# Fitting a minibinder to the BTB domain of Jim lovell

The surface this binder covers has two parts: a patch of helices and loops rich in aromatic and aliphatic side chains, and the exposed edge of a neighboring strand. It belongs to the BTB domain of the protein Jim lovell, from Drosophila melanogaster. The binder, 89 residues long, lays its first helix over the patch and pairs its second strand with the edge.

Target sequence: VDVTLVCAETSIRAHKMVLSACSPFFQRVFAETPCKHPVIVLKDFRGWVVQAIVDFMYRGEISVPQ

Starting binder: SPKLNKYRNAYEVLAHAVRLYLPPDPEDESEEVRKTRRRLRRLRRLLEKGDEKDEKEIRKLIREIASDLGLEVVEITEDGVKFRRKPPN

Nothing here is measured: every structure and binding effect is a computational prediction. Each round mutates the baseline, the best binder so far, and is ranked against it.

## The first helix and the aromatic patch

What happens when the binder's first helix takes E12D and Y21W? The design ranks level with the baseline. Asp12 keeps the salt bridge to target Arg46 but, being shorter, loses target Trp48. Trp21 adds target Ile53 to the Phe56 and Met57 that tyrosine touches. The effects may cancel, or both may be small.

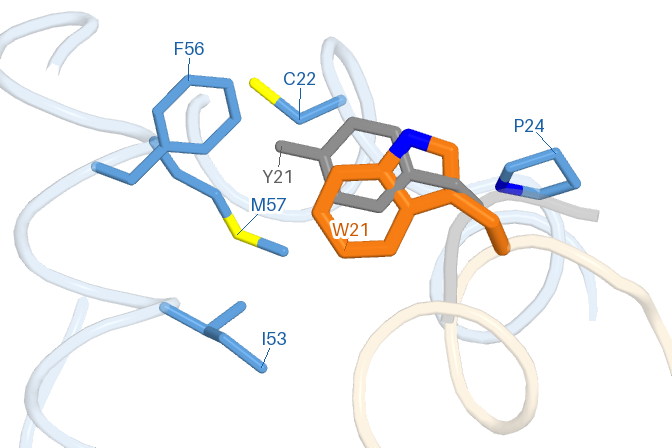
Y21W near target Ile53, Phe56 and Met57, with the old side chain gray, the new one orange and the target blue. Only one of the repeated predictions is pictured each time, with dashes for its possible hydrogen bonds; the text goes by what most predictions agree on, which may be fewer bonds.

How do N5Q and R19L, in the same helix, compare? The rank is essentially unchanged. Position 5 only grazes target Gln66 either way. Leu19 still rests on target Phe45 but cannot make arginine's hydrogen bonds to the backbone of target Lys43 and Asp44, which suggests those bonds are dispensable.

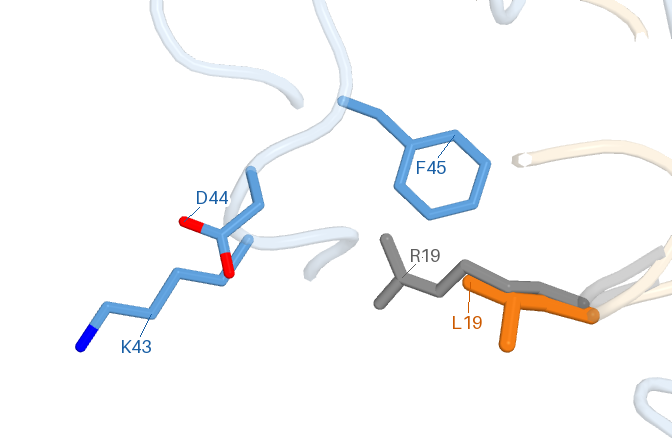
R19L beside target Lys43, Asp44 and Phe45.

What follows from E12P with Y21F? This design ranks far higher and becomes the baseline. Pro12 gives up the salt bridge and only brushes target Arg46, Trp48 and Val49. Phe21, lacking tyrosine's hydroxyl, lies against target Ile53 and Phe56, while binder Val13 gains target Val49. Removing polar groups from a greasy surface may help, though neither mutation can be credited alone.

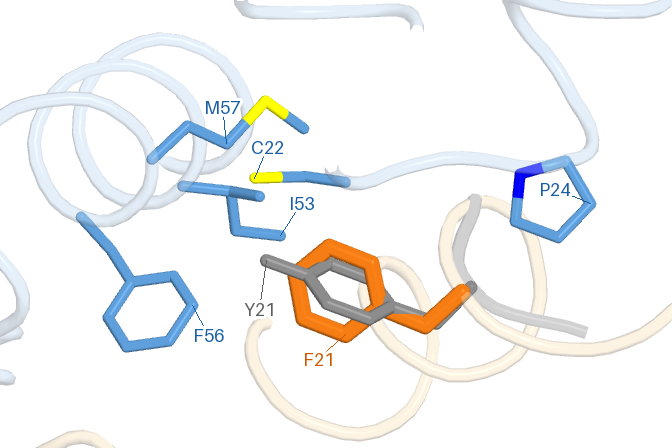
Y21F among target Ile53, Phe56 and Met57.

## The strand edge and its surroundings

Do R59E and K82R change the standing? The design holds about the same rank. Binder position 59, in the third helix, has no lasting contact with the target. On the second strand, Arg82 preserves lysine's salt bridge to target Glu61 and shifts its packing to target Ser63, so the charge pairing survives.

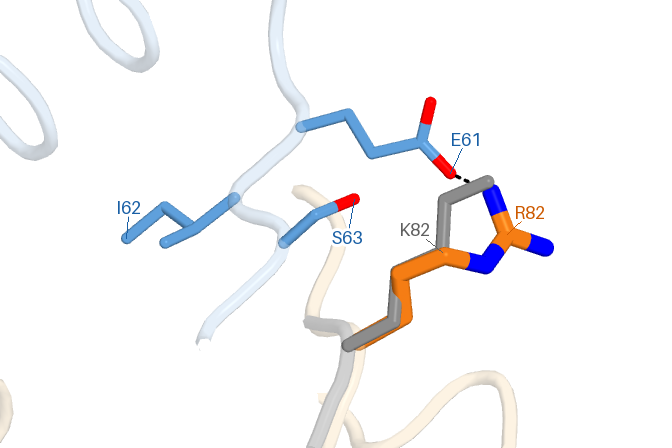
K82R across from target Glu61, Ile62 and Ser63.

What about E78D, in the loop before that strand, together with R84Q on it? Again the ranking is level. Before and after, position 78 merely skims target Gln66, and position 84 skims target Phe56, Gly60 and Glu61. Neither has much contact to lose.

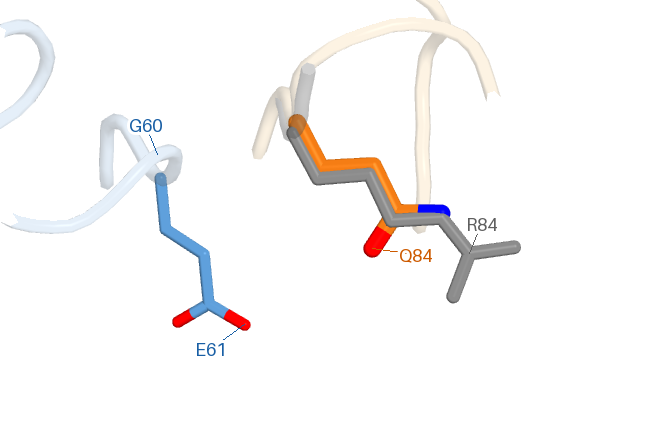
R84Q near target Gly60 and Glu61.

How does the binder respond to E78L and R85I? It ranks far lower. Leu78 remains at the fringe of target Gln66. On the second strand, Ile85 keeps arginine's contact with target Phe56 and the backbone hydrogen bond to target Gly60, and now packs against that glycine too. These contacts do not explain the drop.

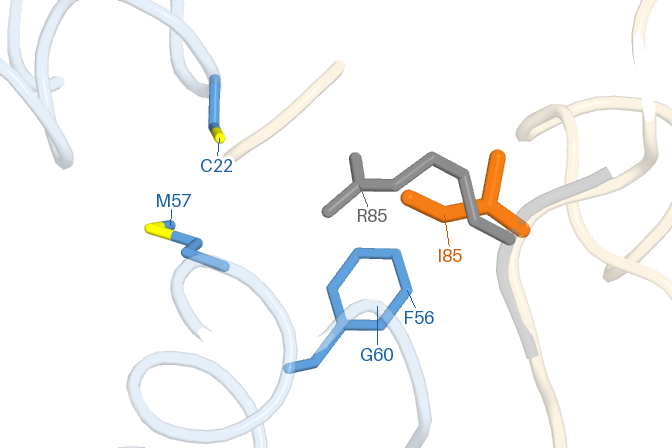
R85I beside target Phe56, Met57 and Gly60.

Where does K82R land when joined by K3A and R44E? It ties with the baseline. Binder positions 3 and 44, in the first and second helices, make no persistent target contact. Arg82 again pairs with target Glu61 and reaches Ser63, supporting the idea that either positive side chain serves here.

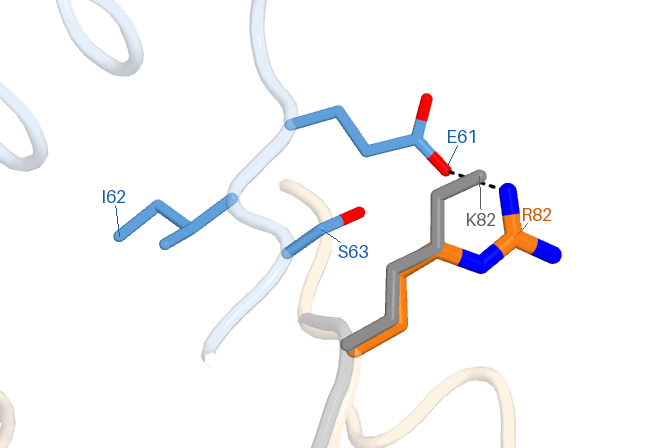
K82R with target Glu61, Ile62 and Ser63.

## Where helix and strand meet the target

What comes of L20R, E78D and R85F? The design ranks far lower, and no reliable bound arrangement emerges. In the baseline, Leu20 of the first helix nestles among target Phe25, Phe26, Phe45 and Ile53, an unfriendly setting for a charge. That makes L20R a plausible cause, especially as E78D was tolerated earlier, but replacing Arg85 beside target Phe56 may also contribute.

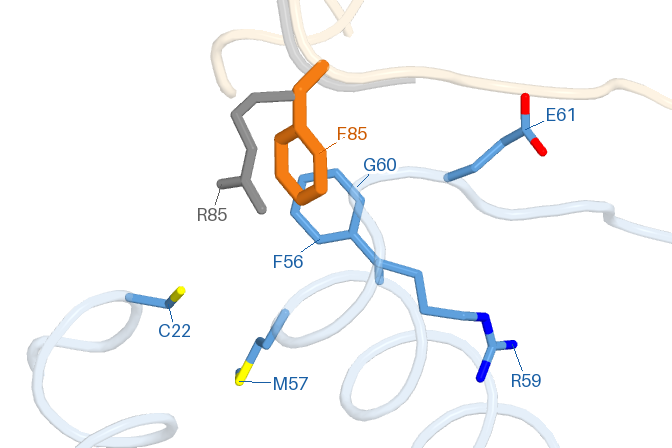
R85F, laid onto the earlier design's pose, near target Phe56, Met57 and Gly60.

How do the aromatic substitutions D79F, K82Y and F83Y fare? Together they rank lower. In the loop, Phe79 loses the backbone hydrogen bond to target Gln66. Tyr82 has no charge to offer target Glu61, and Tyr83 holds target Ile62 but lets go of Val64. Binder Val81 also loses its backbone bond to that valine, so the strand pairing appears to fray.

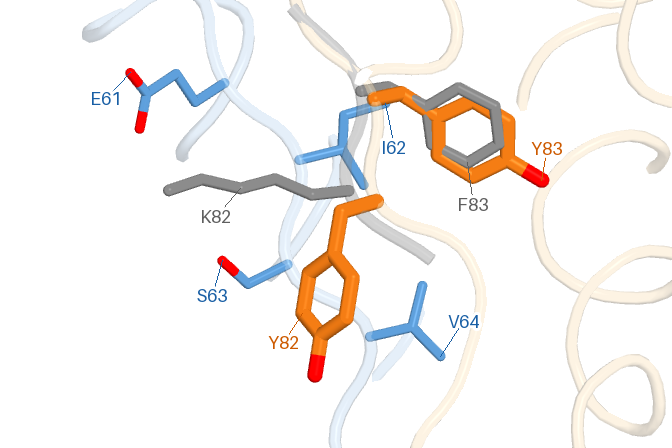
F83Y and K82Y along target Glu61, Ile62, Ser63 and Val64.

And if K82R is paired with R85H? The result ranks below the baseline. Arg82 keeps the bridge to target Glu61, and His85 retains both the packing on target Phe56 and the backbone bond to Gly60. Since K82R has been harmless elsewhere, suspicion falls on the shorter, mostly uncharged histidine, although the contacts reveal no defect.

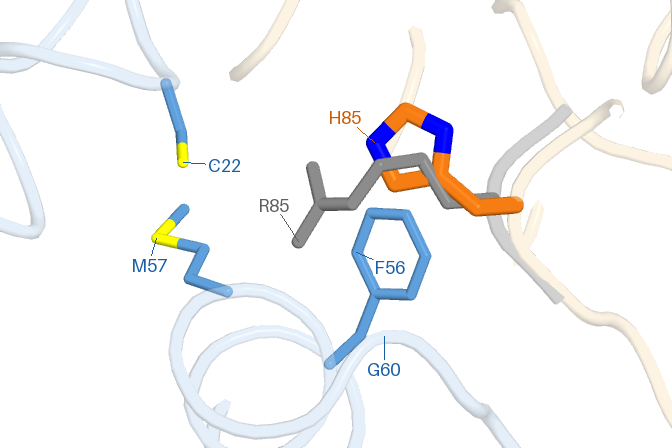
R85H next to target Phe56, Met57 and Gly60.

What is the effect of H16W, D79E and V81W? The rank falls a long way. In the first helix, His16 packs against target Phe45, Arg46 and Val49 and hydrogen-bonds to the Arg46 backbone. Trp16 abandons Arg46 and spreads onto target Leu42, Val50 and Ile53. Glu79 and Trp81 keep their backbone bonds, and Trp81 adds packing on target Val64. Binder Asn5, Val13 and Arg19 all lose contacts, hinting that the added bulk unseats the helix.

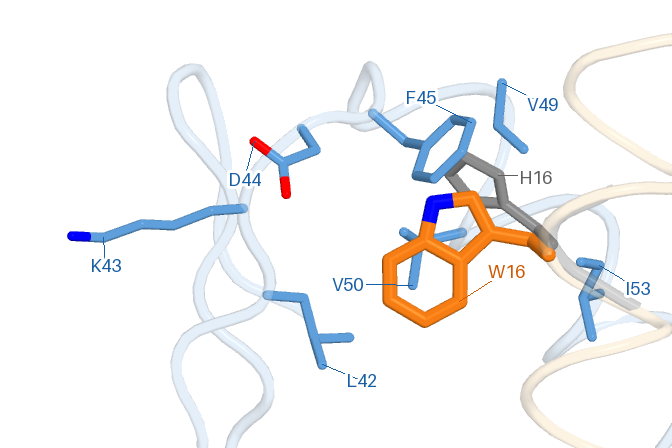
H16W among target Leu42, Phe45, Val49, Val50 and Ile53.

How do K6F and V13I in the first helix do alongside K82Q? They rank lower. Phe6 settles against target Gln66, while binder Asn5 and Asp79 lose their hold on it. Ile13 keeps target Val49, Ile62 and Val64 but loses Trp48. Neutral Gln82 forfeits the salt bridge to target Glu61. Any of these changes could be responsible.

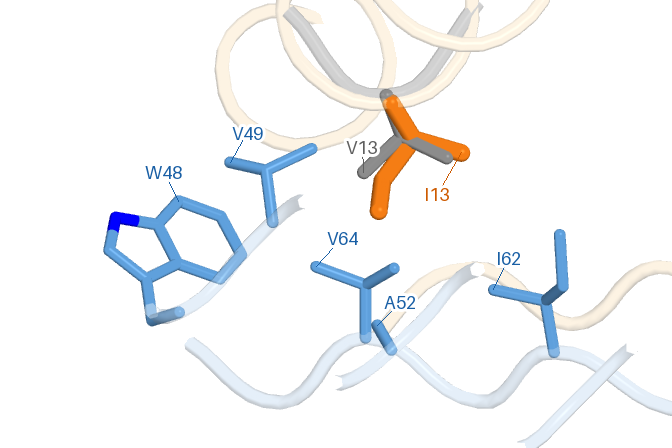
V13I between target Trp48, Val49, Ile62 and Val64.

What do A17V, L22Q and R85D bring? The design ranks lower. Val17, in the first helix, makes fuller contact with target Ile53, while Gln22, in the following loop, loses leucine's faint touch on target Pro24. Asp85 keeps target Phe56 and the Gly60 backbone bond despite reversing the charge. The contacts say little, but this is another setback involving the loss of Arg85.

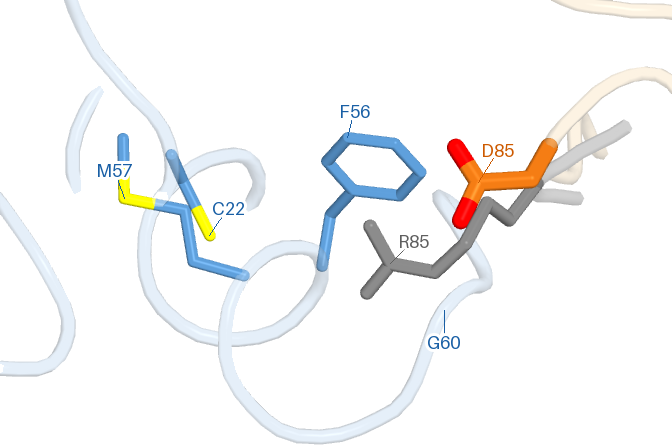
R85D close to target Phe56, Met57 and Gly60.

What happens with the smaller side chains of R19S, L20V and F83V? The design ranks far lower, with no dependable placement on the target. In the baseline, Arg19 lies on target Phe45, Leu20 fills the aromatic pocket, and Phe83 covers target Ile62 and Val64. Shrinking them together probably strips nonpolar packing from both helix and strand.

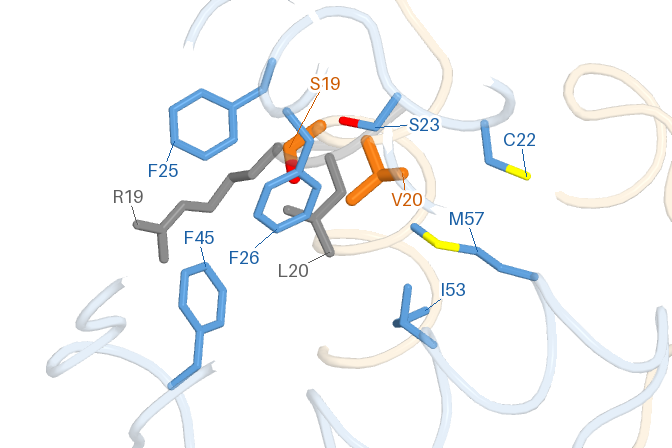
L20V and R19S by target Phe25, Phe26, Phe45 and Ile53.

## Around target Phe45, Arg46 and Phe56

How does R19N combine with L71I on the binder's first strand? The rank stays about where it is. Asn19 loses the hydrogen bond to the backbone of target Asp44 and only grazes target Phe25 and Phe45. Ile71 packs on target Phe56 as leucine does. As with R19L, the binder seems able to do without Arg19.

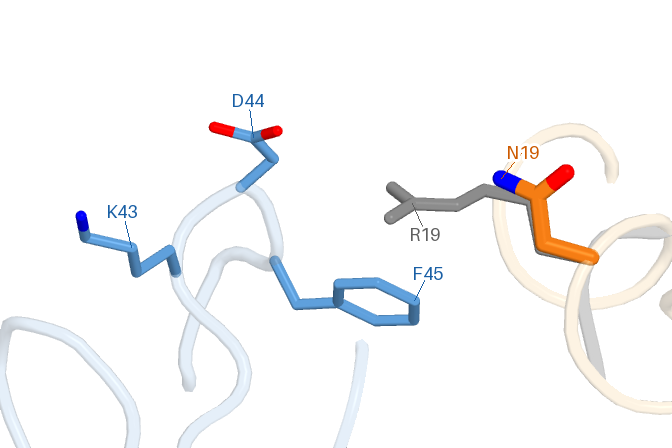
R19N near target Lys43, Asp44 and Phe45.

What results from P12L, L71M and K82R? The design ranks far higher and takes over as the baseline. Leu12 packs against target Arg46, which proline only brushes, and should suit a helix better. Flexible Met71 keeps target Phe56, and Arg82 bridges to target Glu61 while touching Ser63. Binder Arg85 gains packing on target Gly60 and a hydrogen bond to the Met57 backbone. Because K82R brought no gain earlier, the other two mutations are likelier sources, but their shares are unknown.

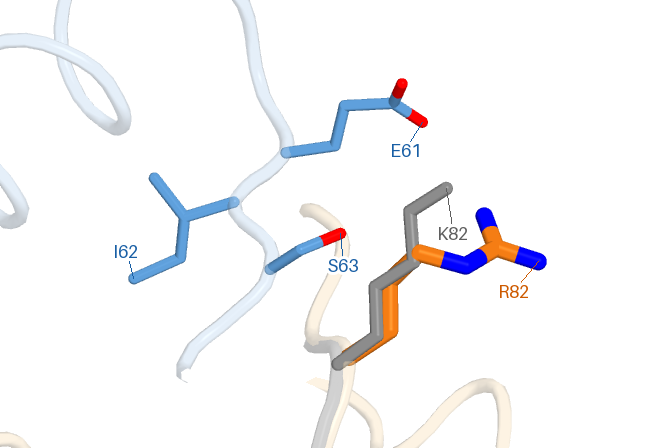
K82R facing target Glu61, Ile62 and Ser63.

How do L12E and F21L compare with this baseline? They rank far lower. Glu12 restores the salt bridge to target Arg46 in place of leucine's packing. Leu21 makes only glancing contacts where phenylalanine sits against target Ile53, Phe56 and Met57, and binder Arg82 loses its bridge to target Glu61. The recovered charge pair evidently does not offset these losses.

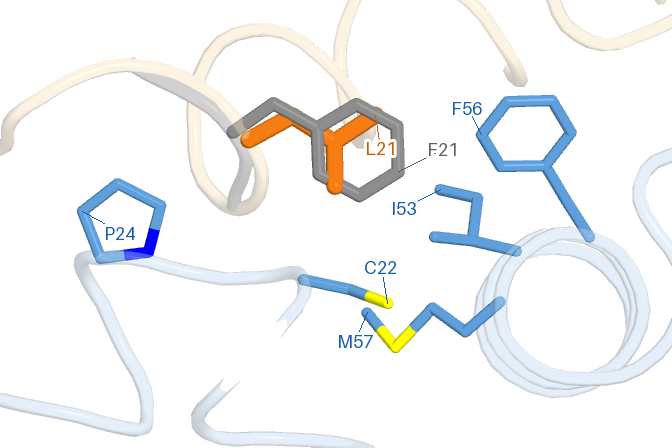
F21L near target Cys22, Pro24, Phe56 and Met57.

What about L12V, F21W and E78Q? This combination also ranks far below the baseline. Val12 trades target Arg46 for Trp48, Trp21 adds target Cys22 to phenylalanine's partners, and Gln78 stays peripheral. Binder His16 loses its grip on target Arg46, and Val13 loses target Val49. The helix may be shifting, but tryptophan was tolerated in the first round, so its size alone is an unconvincing explanation.

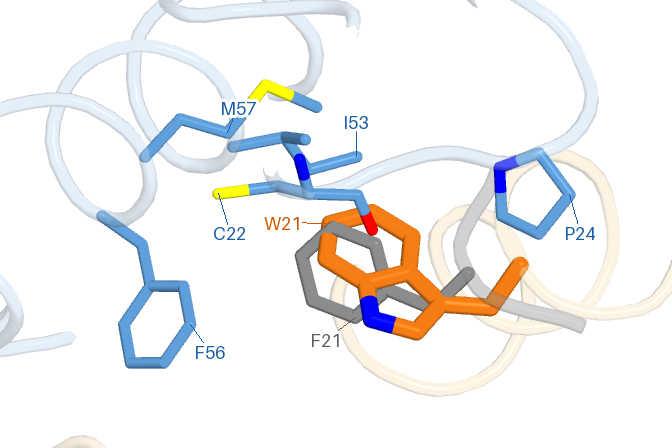
F21W against target Cys22, Ile53, Phe56 and Met57.

Where does F21L stand when paired with V81I? The design ranks lower. Leu21 keeps target Phe56 but loses Ile53 and Met57, while Ile81 preserves the backbone bond to target Val64. The start of the binder gains hydrogen bonds to target Gln66, but His16 and Arg19 lose contacts. With the strand bond intact, the missing ring at position 21 is the likelier cause.

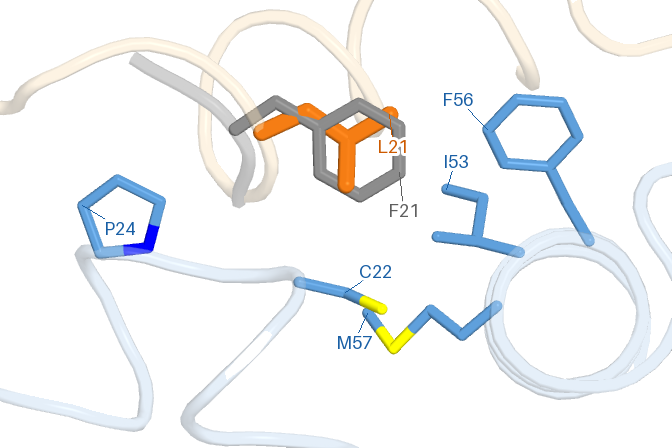
F21L with target Ile53, Phe56 and Met57.

## What the target asks of a binder

The best design is the baseline formed by P12L, L71M and K82R. It differs from the start by E12L, Y21F, L71M and K82R, ranks far higher, and has a confidently predicted interface.

Its sequence: SPKLNKYRNAYLVLAHAVRLFLPPDPEDESEEVRKTRRRLRRLRRLLEKGDEKDEKEIRKLIREIASDLGMEVVEITEDGVRFRRKPPN

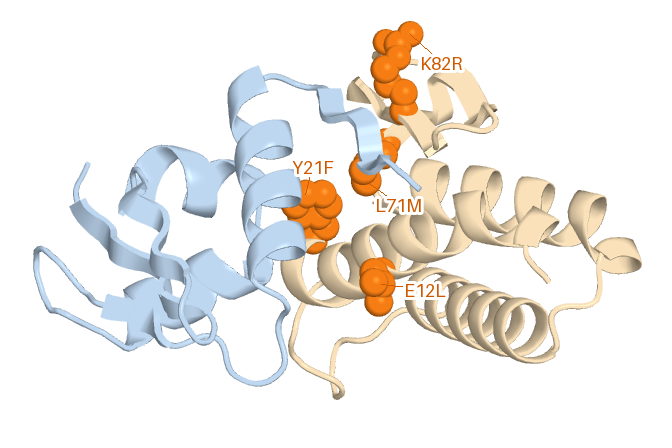
The final complex, with the target pale blue, the binder pale orange and the side chains that differ from the start as orange spheres.

On the binder's first helix, the predictions favor Leu20 in the pocket of target Phe25, Phe26, Phe45 and Ile53, and Phe21 against target Ile53, Phe56 and Met57. They favor leucine at 12 beside target Arg46, compact Val13 by target Trp48, and His16, which combines packing with a hydrogen bond to the target backbone.

Along the strand, they favor unbroken backbone pairing from binder positions 79, 81, 83 and 85, with Phe83 covering target Ile62 and Val64. Position 82 is best kept positive for target Glu61, and 85 kept as arginine, since every design replacing it ranks lower. A nonpolar side chain at 71, methionine in the best design, covers target Phe56. Binder positions 3, 5, 19, 44, 59 and 84 appear more forgiving.

Because the mutations come in groups, these preferences are inferences. The predictions argue against a charged or smaller residue at 20, leucine at 21, a neutral residue at 82, and crowding the interface with large rings at 16 and 81.